# Designing a minibinder for an SRPBCC domain-containing protein

The target is a bacterial SRPBCC domain-containing protein.

Target sequence: MTAPIQATTTRTTFRMSTAVSAEIAAPPAAVWALLTDVAAQRRWNSTLTNIDGEIAAGGTVSLVAVASPGRTFKLKVSDVVAGEQMAWSDGFAPMFRGVRTFRLTALPAGGTRFAMDEVFAGLMLPMIAGSLPDFVPIFEAYAADLKRAAETGV

Starting binder sequence: MSVKKISDEEIKKDIKIIKKYGKKVIKNLKKLRKGETVIVDGEEIDDKELMARLKAFLKLAKFLKKQAKDKKIKKKLKKLIKEFEKA

Computed backbone of the complex, before any changes:
Amino acid sequence: MTAPIQATTTRTTFRMSTAVSAEIAAPPAAVWALLTDVAAQRRWNSTLTNIDGEIAAGGTVSLVAVASPGRTFKLKVSDVVAGEQMAWSDGFAPMFRGVRTFRLTALPAGGTRFAMDEVFAGLMLPMIAGSLPDFVPIFEAYAADLKRAAETGV
Amino acid sequence: MSVKKISDEEIKKDIKIIKKYGKKVIKNLKKLRKGETVIVDGEEIDDKELMARLKAFLKLAKFLKKQAKDKKIKKKLKKLIKEFEKA
Repeated sequence: MTAPIQATTTRTTFRMSTAVSAEIAAPPAAVWALLTDVAAQRRWNSTLTNIDGEIAAGGTVSLVAVASPGRTFKLKVSDVVAGEQMAWSDGFAPMFRGVRTFRLTALPAGGTRFAMDEVFAGLMLPMIAGSLPDFVPIFEAYAADLKRAAETGV
Repeated sequence: MSVKKISDEEIKKDIKIIKKYGKKVIKNLKKLRKGETVIVDGEEIDDKELMARLKAFLKLAKFLKKQAKDKKIKKKLKKLIKEFEKA
């Protein structure tokens, strides 16, 4: 029996944050391999139409989200600690910047707590917020897809 | 589209930021047009990207002008809009 995966969005005038967590019955190294392999991401991640590039320190990721067809997002990968964390970012402060953070924490029984959050911040937020998708179901799908892939060995 | 209302007090703060960063974009556009290389956030930036950023500041200034209630604030935003449109 597993707890339901639930995401939460918190918003102020110039900042919007969405976060999700899930417990995954697989070791952090296995979860990390799925997160950092673009070919695997194309297979397990239902929230993306495509993803390419290098998910490693100093690398760049290009992706197309299902929720934003026809738009390619180019993200810088930073803050990498293998098996534990990384960040993907785009935009320019102070106007509009998005940072997505991934965290893996080992559980005593050999599983992993996966956490993902994304912060959009900047002066443009009040103007563009109505054009942004609802990230709650997207984050829930993201976490559920990763959990399924890691637990089934896909 | 849902548009969030912004108070005149917040708009005053936004004007300071828009002016500061908009001036930096305009300065960098002038450097590029003189044939200089411009680096922003560790990456070479071209005219196309700087113009896109200036257009974003222009859109924001116009949006804030519609939100502002105080005539002095509207005047400051009008001046910024003209400055950004000239560049």

All structures here are computer models, and every effect on binding is predicted from them, not measured.

## 1. D14N + L60Y

What happens when the starting binder takes D14N in helix 1 and L60Y in helix 2?

Prediction: The pair is predicted to strengthen binding. Tyr60 keeps the leucine's contacts with target Met95, Leu123 and Met124, reaches Met127, and hydrogen-bonds to the Leu123 backbone. Binder residue 14 switches from target Phe14 to Leu123. A ring that covers nonpolar side chains while its hydroxyl meets the backbone plausibly suits this patch, though neither substitution is tested alone. This mutant becomes the parent, the design on which further substitutions are made.

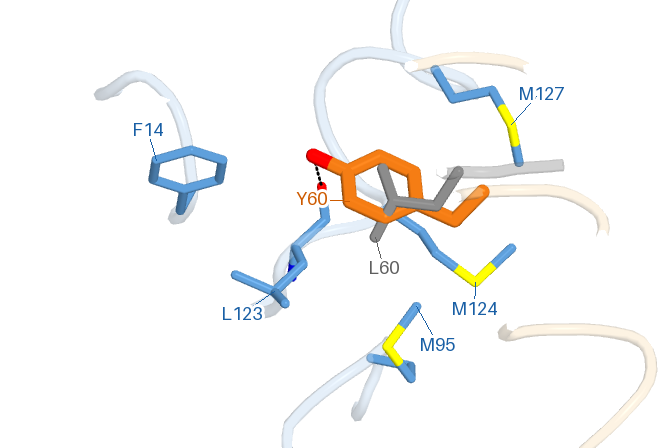
L60Y, with the old side chain in gray, the new one in orange, and target Phe14, Met95, Leu123, Met124 and Met127 in blue. In every panel, a dashed line is a polar contact in that particular model; only those that persist from model to model count as bonds in the text.

## 2. N14F + Y60L

How does the parent respond to phenylalanine at position 14 and a return to leucine at 60?

Prediction: Predicted binding is much weaker, and the mutant cannot be placed reliably on the target. Leucine lacks the hydroxyl that bonds to the backbone of target Leu123. Yet the starting binder forms a modelled interface with Leu60 and differs from this mutant only at position 14, so the bulky ring there probably contributes too. The parent stays.

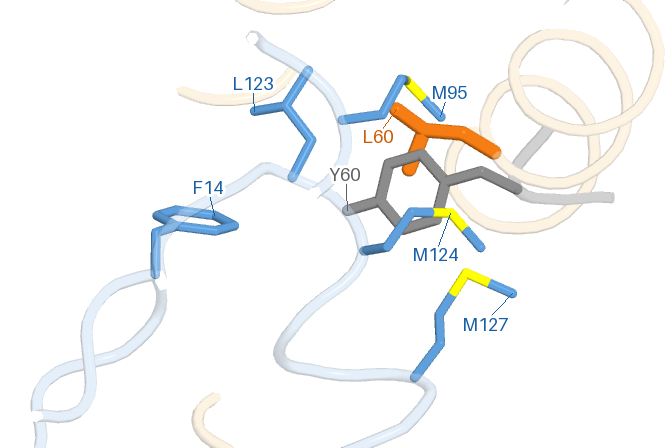
Y60L beside target Phe14, Met95, Leu123, Met124 and Met127.

## 3. E10L + K59R

What follows from E10L in helix 1 together with K59R in helix 2?

Prediction: Predicted binding is about the same. Binder Leu10 rests against target Phe14, which the glutamate only grazes, while binder Arg59 gives up most of the lysine's contact with target Met127. A small gain may offset a small loss, or neither contact may matter much. Neither substitution is kept.

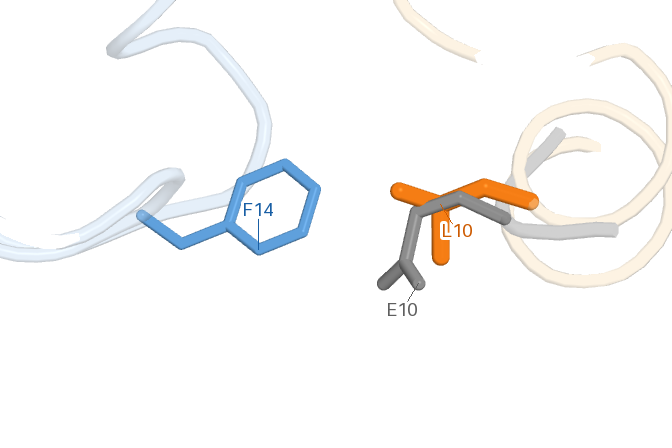
E10L next to target Phe14.

## 4. Y21L + K59R

What if K59R is paired instead with Y21L in helix 1?

Prediction: Binding is expected to be essentially unchanged. Binder Leu21 retains the tyrosine's contact with target Pro94 and adds Met95, and this time Arg59 stays against target Met127. Elsewhere, binder Asn14, Ile17 and Tyr60 lose touch with target Leu123, Pro94 and Met127, respectively. The packing seems to be redistributed with no net benefit, and the parent is retained.

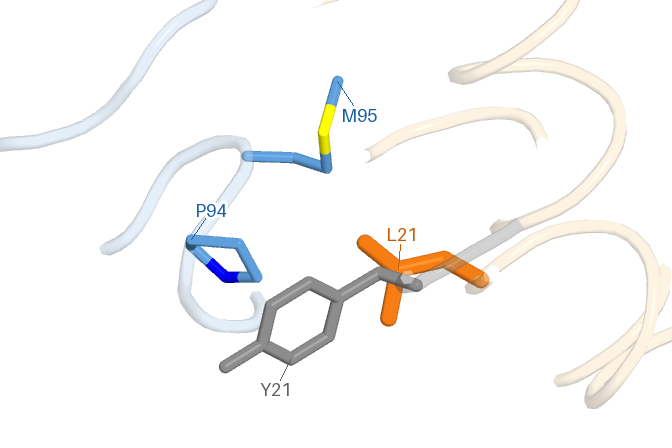
Y21L with target Pro94 and Met95.

## 5. N14H + Y60W

How does the binder fare with histidine at position 14 and tryptophan at 60?

Prediction: These substitutions are predicted to destabilize the complex greatly. No trustworthy arrangement emerges, so only the parent's contacts offer clues. Tryptophan is aromatic but larger than tyrosine, and it may fit poorly among the target's methionines or miss the Leu123 backbone. Histidine could also disturb the spot where binder Asn14 meets target Leu123. Both are dropped.

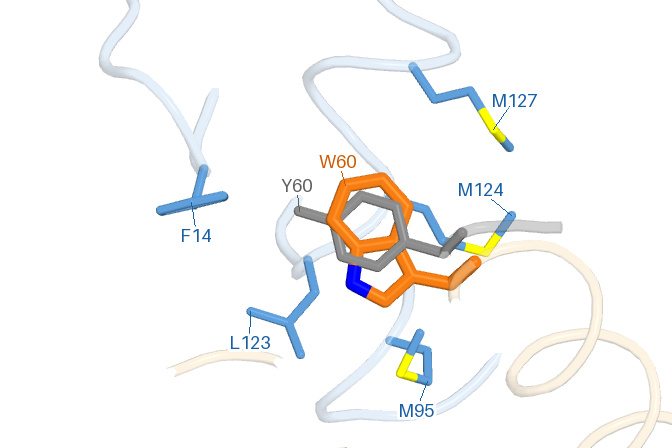
Y60W among target Phe14, Met95, Leu123, Met124 and Met127.

## 6. E10Y + R53F

What is the effect of exchanging charged residues for aromatic ones, with E10Y in helix 1 and R53F in helix 2?

Prediction: The exchange is expected to hurt badly, and it leaves the binding geometry uncertain. In the parent, Glu10 merely brushes target Phe14, and Arg53 lies against target Phe92. Arginine can meet an aromatic ring with its flexible chain or its charged end, a fit that phenylalanine may not reproduce. Tyr10 could equally be responsible. The parent stands.

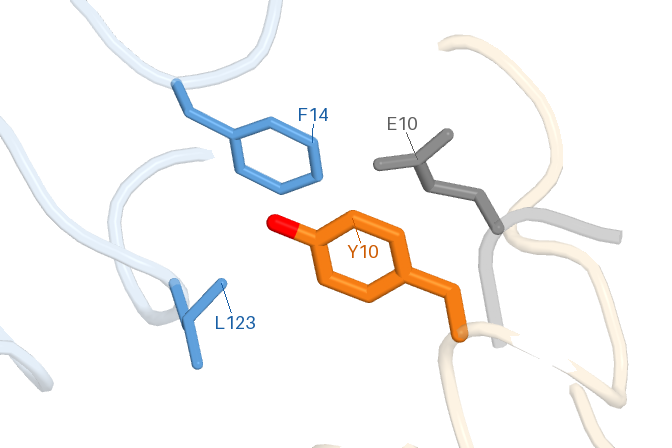
E10Y near target Phe14 and Leu123.

## 7. N14T + F57Y

What do N14T in helix 1 and F57Y in helix 2 do together?

Prediction: They are predicted to weaken binding, with no dependable model of the bound mutant. The parent's Asn14 touches target Leu123, and its Phe57 sits against target Phe92 and Met95. Threonine branches close to the backbone, which can be awkward in a helix, while tyrosine adds a hydroxyl that needs room. This mutant cannot separate the two effects and is set aside.

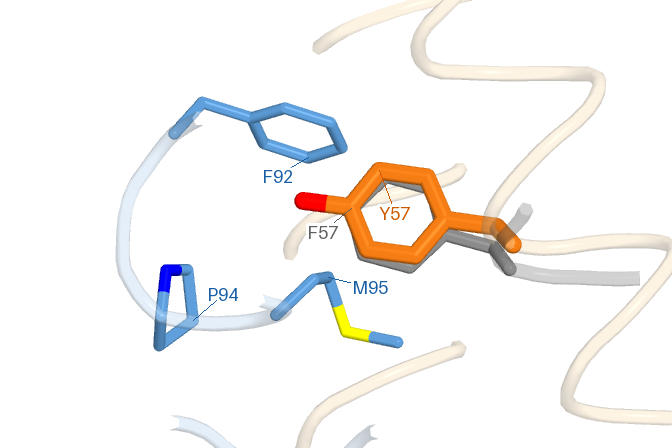
F57Y with target Phe92, Pro94 and Met95.

## 8. K4I + I6L

How does the complex respond to K4I + I6L in the binder's N-terminal loop?

Prediction: Predicted binding is stronger. Where Lys4 only skims target Arg11 and Pro126, Ile4 settles against Pro126 and Ala129 and forms a backbone-to-backbone hydrogen bond with Pro126. Binder Leu6 keeps the contact with target Pro126 and adds Phe14. Together the nonpolar side chains probably hold the loop close enough for the backbones to pair. This mutant is the new parent.

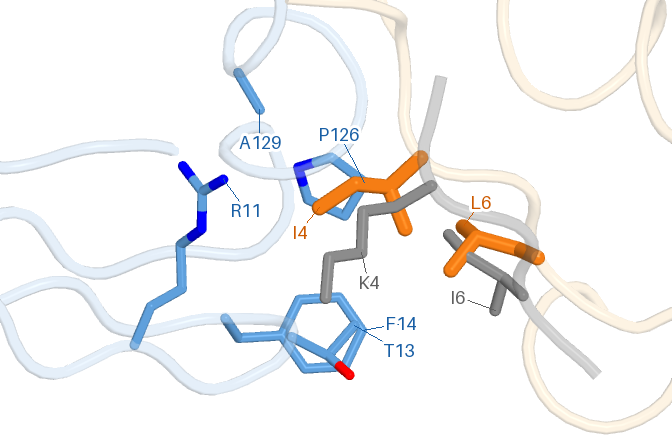
K4I + I6L alongside target Arg11, Thr13, Phe14, Pro126 and Ala129.

## 9. L6M + R53I

What comes of L6M in that loop combined with R53I in helix 2?

Prediction: The combination is predicted to weaken binding sharply, and where the mutant would sit is unclear. Methionine is more flexible than the parent's Leu6 and may fit less snugly against target Phe14 and Pro126. Isoleucine has neither the reach nor the charge that binder Arg53 brings to target Phe92. Either could account for the loss, and neither is carried forward.

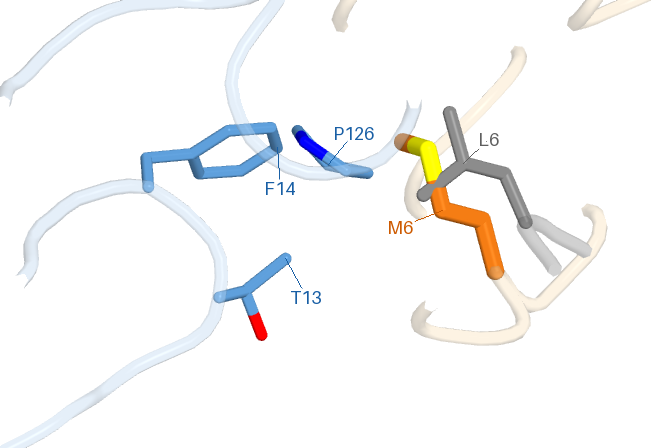
L6M beside target Thr13, Phe14 and Pro126.

## 10. A56S + Y60K

What happens when helix 2 receives serine at position 56 and lysine at 60?

Prediction: Predicted binding is far weaker, and no bound structure can be assigned with confidence. The parent's Ala56 nestles against target Phe92 and Met124, a helical turn from Tyr60. The mutant would bring a hydroxyl and a positive charge to this oily patch while removing the tyrosine ring. That mismatch is a likely cause, although each substitution's share is unknown. The parent is kept.

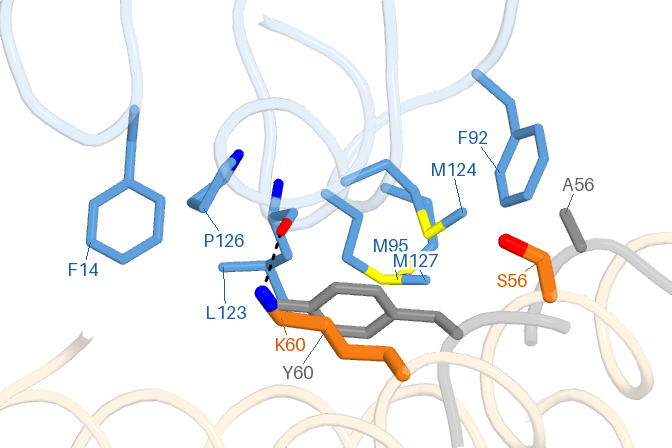
A56S + Y60K amid target Phe92, Met95, Leu123, Met124 and Met127.

## 11. M1Y + I18V

How do M1Y at the binder's N-terminus and I18V in helix 1 affect the complex?

Prediction: They are predicted to destabilize it. Binder Met1 contacts target Arg11, Ala129 and Gly130. Tyr1 spreads over target Thr9, Met16, Ala129 and Leu132 through Asp134, keeps the backbone hydrogen bond to Gly130, and adds bonds to the Ala129 and Phe135 backbones. Val18, like Ile18, touches target Met95.

Binder Ser2 gains a hydrogen bond to target Arg11, Ile4 trades target Ala129 for Arg11 and Thr13, and Ile17 loses target Pro94. The contacts do not readily explain the outcome, though the smaller valine may loosen the packing of helix 1. The mutant is discarded.

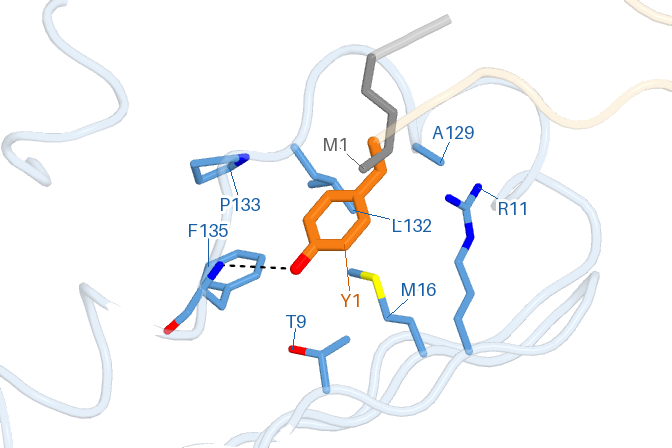
M1Y with target Thr9, Arg11, Met16, Ala129, Leu132, Pro133 and Phe135.

## 12. I4K + A56E

What if lysine returns to loop position 4 while glutamate replaces Ala56 in helix 2?

Prediction: This is expected to hurt severely. Lys4 touches target Thr13 and Pro126 but lacks the isoleucine's backbone bond to Pro126 and its contact with Ala129. Glu56 still meets target Phe92 and Met124, placing a charge against nonpolar groups. A looser loop and the cost of stripping water from a carboxylate may both contribute. The parent remains.

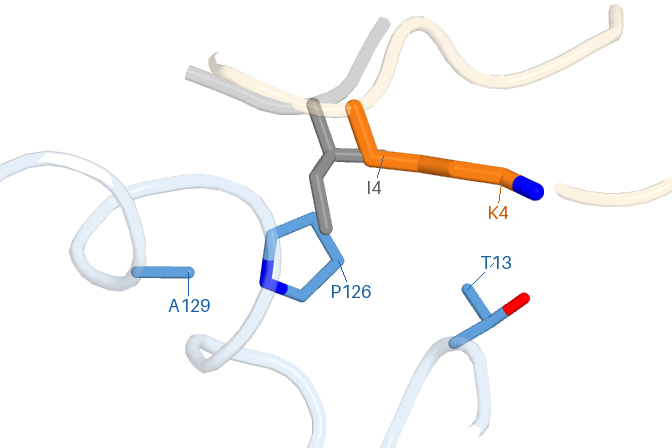
I4K near target Thr13, Pro126 and Ala129.

## 13. L6M + E43Q

How does L6M fare alongside E43Q, which lies in another binder loop?

Prediction: The mutant's predicted binding is much weaker. Met6 keeps target Phe14 but loses Pro126, and binder Ile4 loses both its backbone bond to target Pro126 and its packing against Ala129. Gln43 still touches and hydrogen-bonds to target Lys76, but a neutral amide cannot preserve the glutamate's salt bridge. Both mutants containing Met6 do poorly, which casts suspicion on it without isolating it. Neither substitution is adopted.

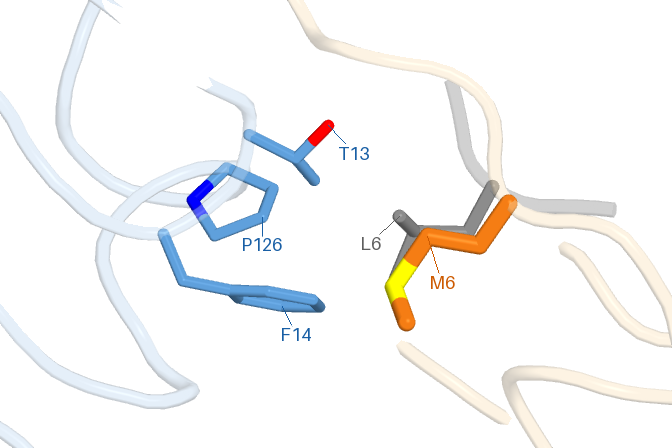
L6M with target Thr13, Phe14 and Pro126.

## 14. Y21S + F57Y

What results when F57Y in helix 2 is paired with Y21S in helix 1?

Prediction: The pair is predicted to stabilize the complex. Ser21 still touches target Pro94, Tyr57 still meets target Phe92 and Met95, and binder Ile4 loses target Ala129, so the contacts offer no clear reason. F57Y also appears in mutant 7, where predicted binding is weaker. Perhaps shrinking residue 21 makes room for the new hydroxyl, or perhaps N14T causes that earlier loss. Both substitutions pass into the new parent.

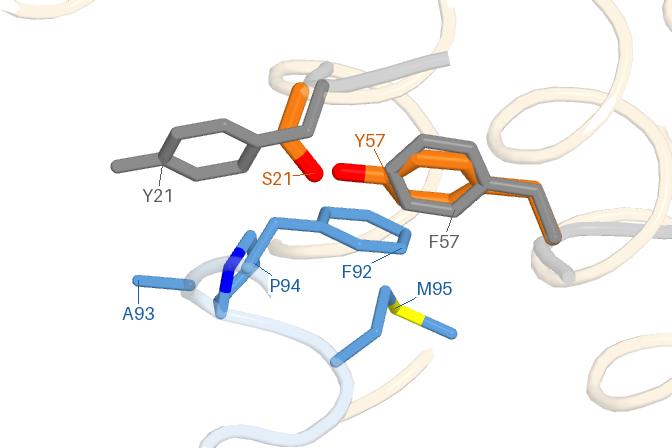
Y21S + F57Y beside target Phe92, Ala93, Pro94 and Met95.

## 15. M1S + S2K

What does M1S + S2K do at the tip of the binder's N-terminal loop?

Prediction: Predicted binding hardly changes. Ser1 loses most of the methionine's contact with target Gly130, while Lys2 forms a backbone-to-backbone hydrogen bond with that glycine, which Ser2 only brushes. The effects may cancel, or the tip may contribute little. The parent is retained.

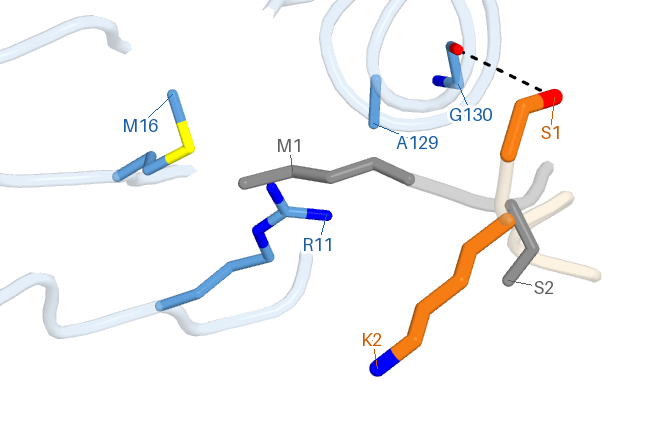
M1S + S2K near target Arg11, Met16, Ala129 and Gly130.

## What this target wants from a binder

The best design is mutant 14, which carries K4I + I6L + D14N + Y21S + F57Y + L60Y. Its interface is modelled with confidence, and its predicted binding is far stronger than the starting binder's.

Final sequence: MSVIKLSDEEIKKNIKIIKKSGKKVIKNLKKLRKGETVIVDGEEIDDKELMARLKAYLKYAKFLKKQAKDKKIKKKLKKLIKEFEKA

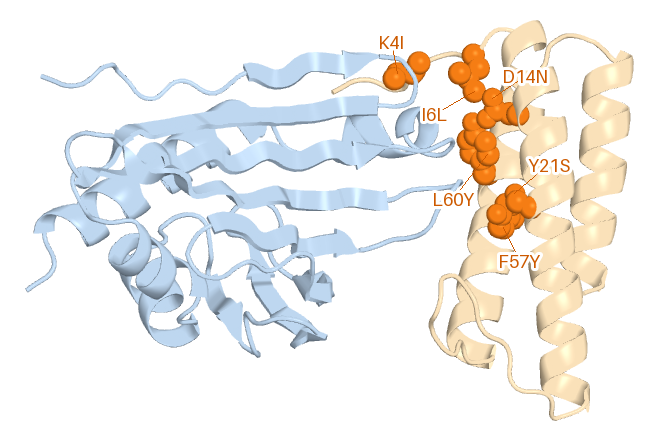
The whole final complex, with the target in pale blue, the binder in pale orange, and side chains that differ from the start as orange spheres.

The predictions favor closely fitted, mostly nonpolar packing supported by hydrogen bonds to the target's backbone. On binder helix 2, that means tyrosine at 60 against target Met95, Leu123, Met124 and Met127, with a small Ala56, an aromatic residue at 57 and a long Arg53 around target Phe92. Binder Phe63 covers target Pro126 and Met127. On helix 1, nonpolar Ile17 and Ile18 meet target Pro94 and Met95, and a small Ser21 is favored in combination with Tyr57. In the binder's loops, branched Ile4 and Leu6 hold target Pro126, and acidic Glu43 pairs with target Lys76.

The predictions disfavor polar or charged replacements for binder Ala56, leucine, tryptophan or lysine at 60, rings at 14, and nonpolar replacements for Arg53. They also argue against lysine at 4, methionine at 6 and losing the charge at 43. Each warning comes from paired substitutions and is therefore tentative. Extra contacts at the N-terminal tip are no guarantee of stronger predicted binding.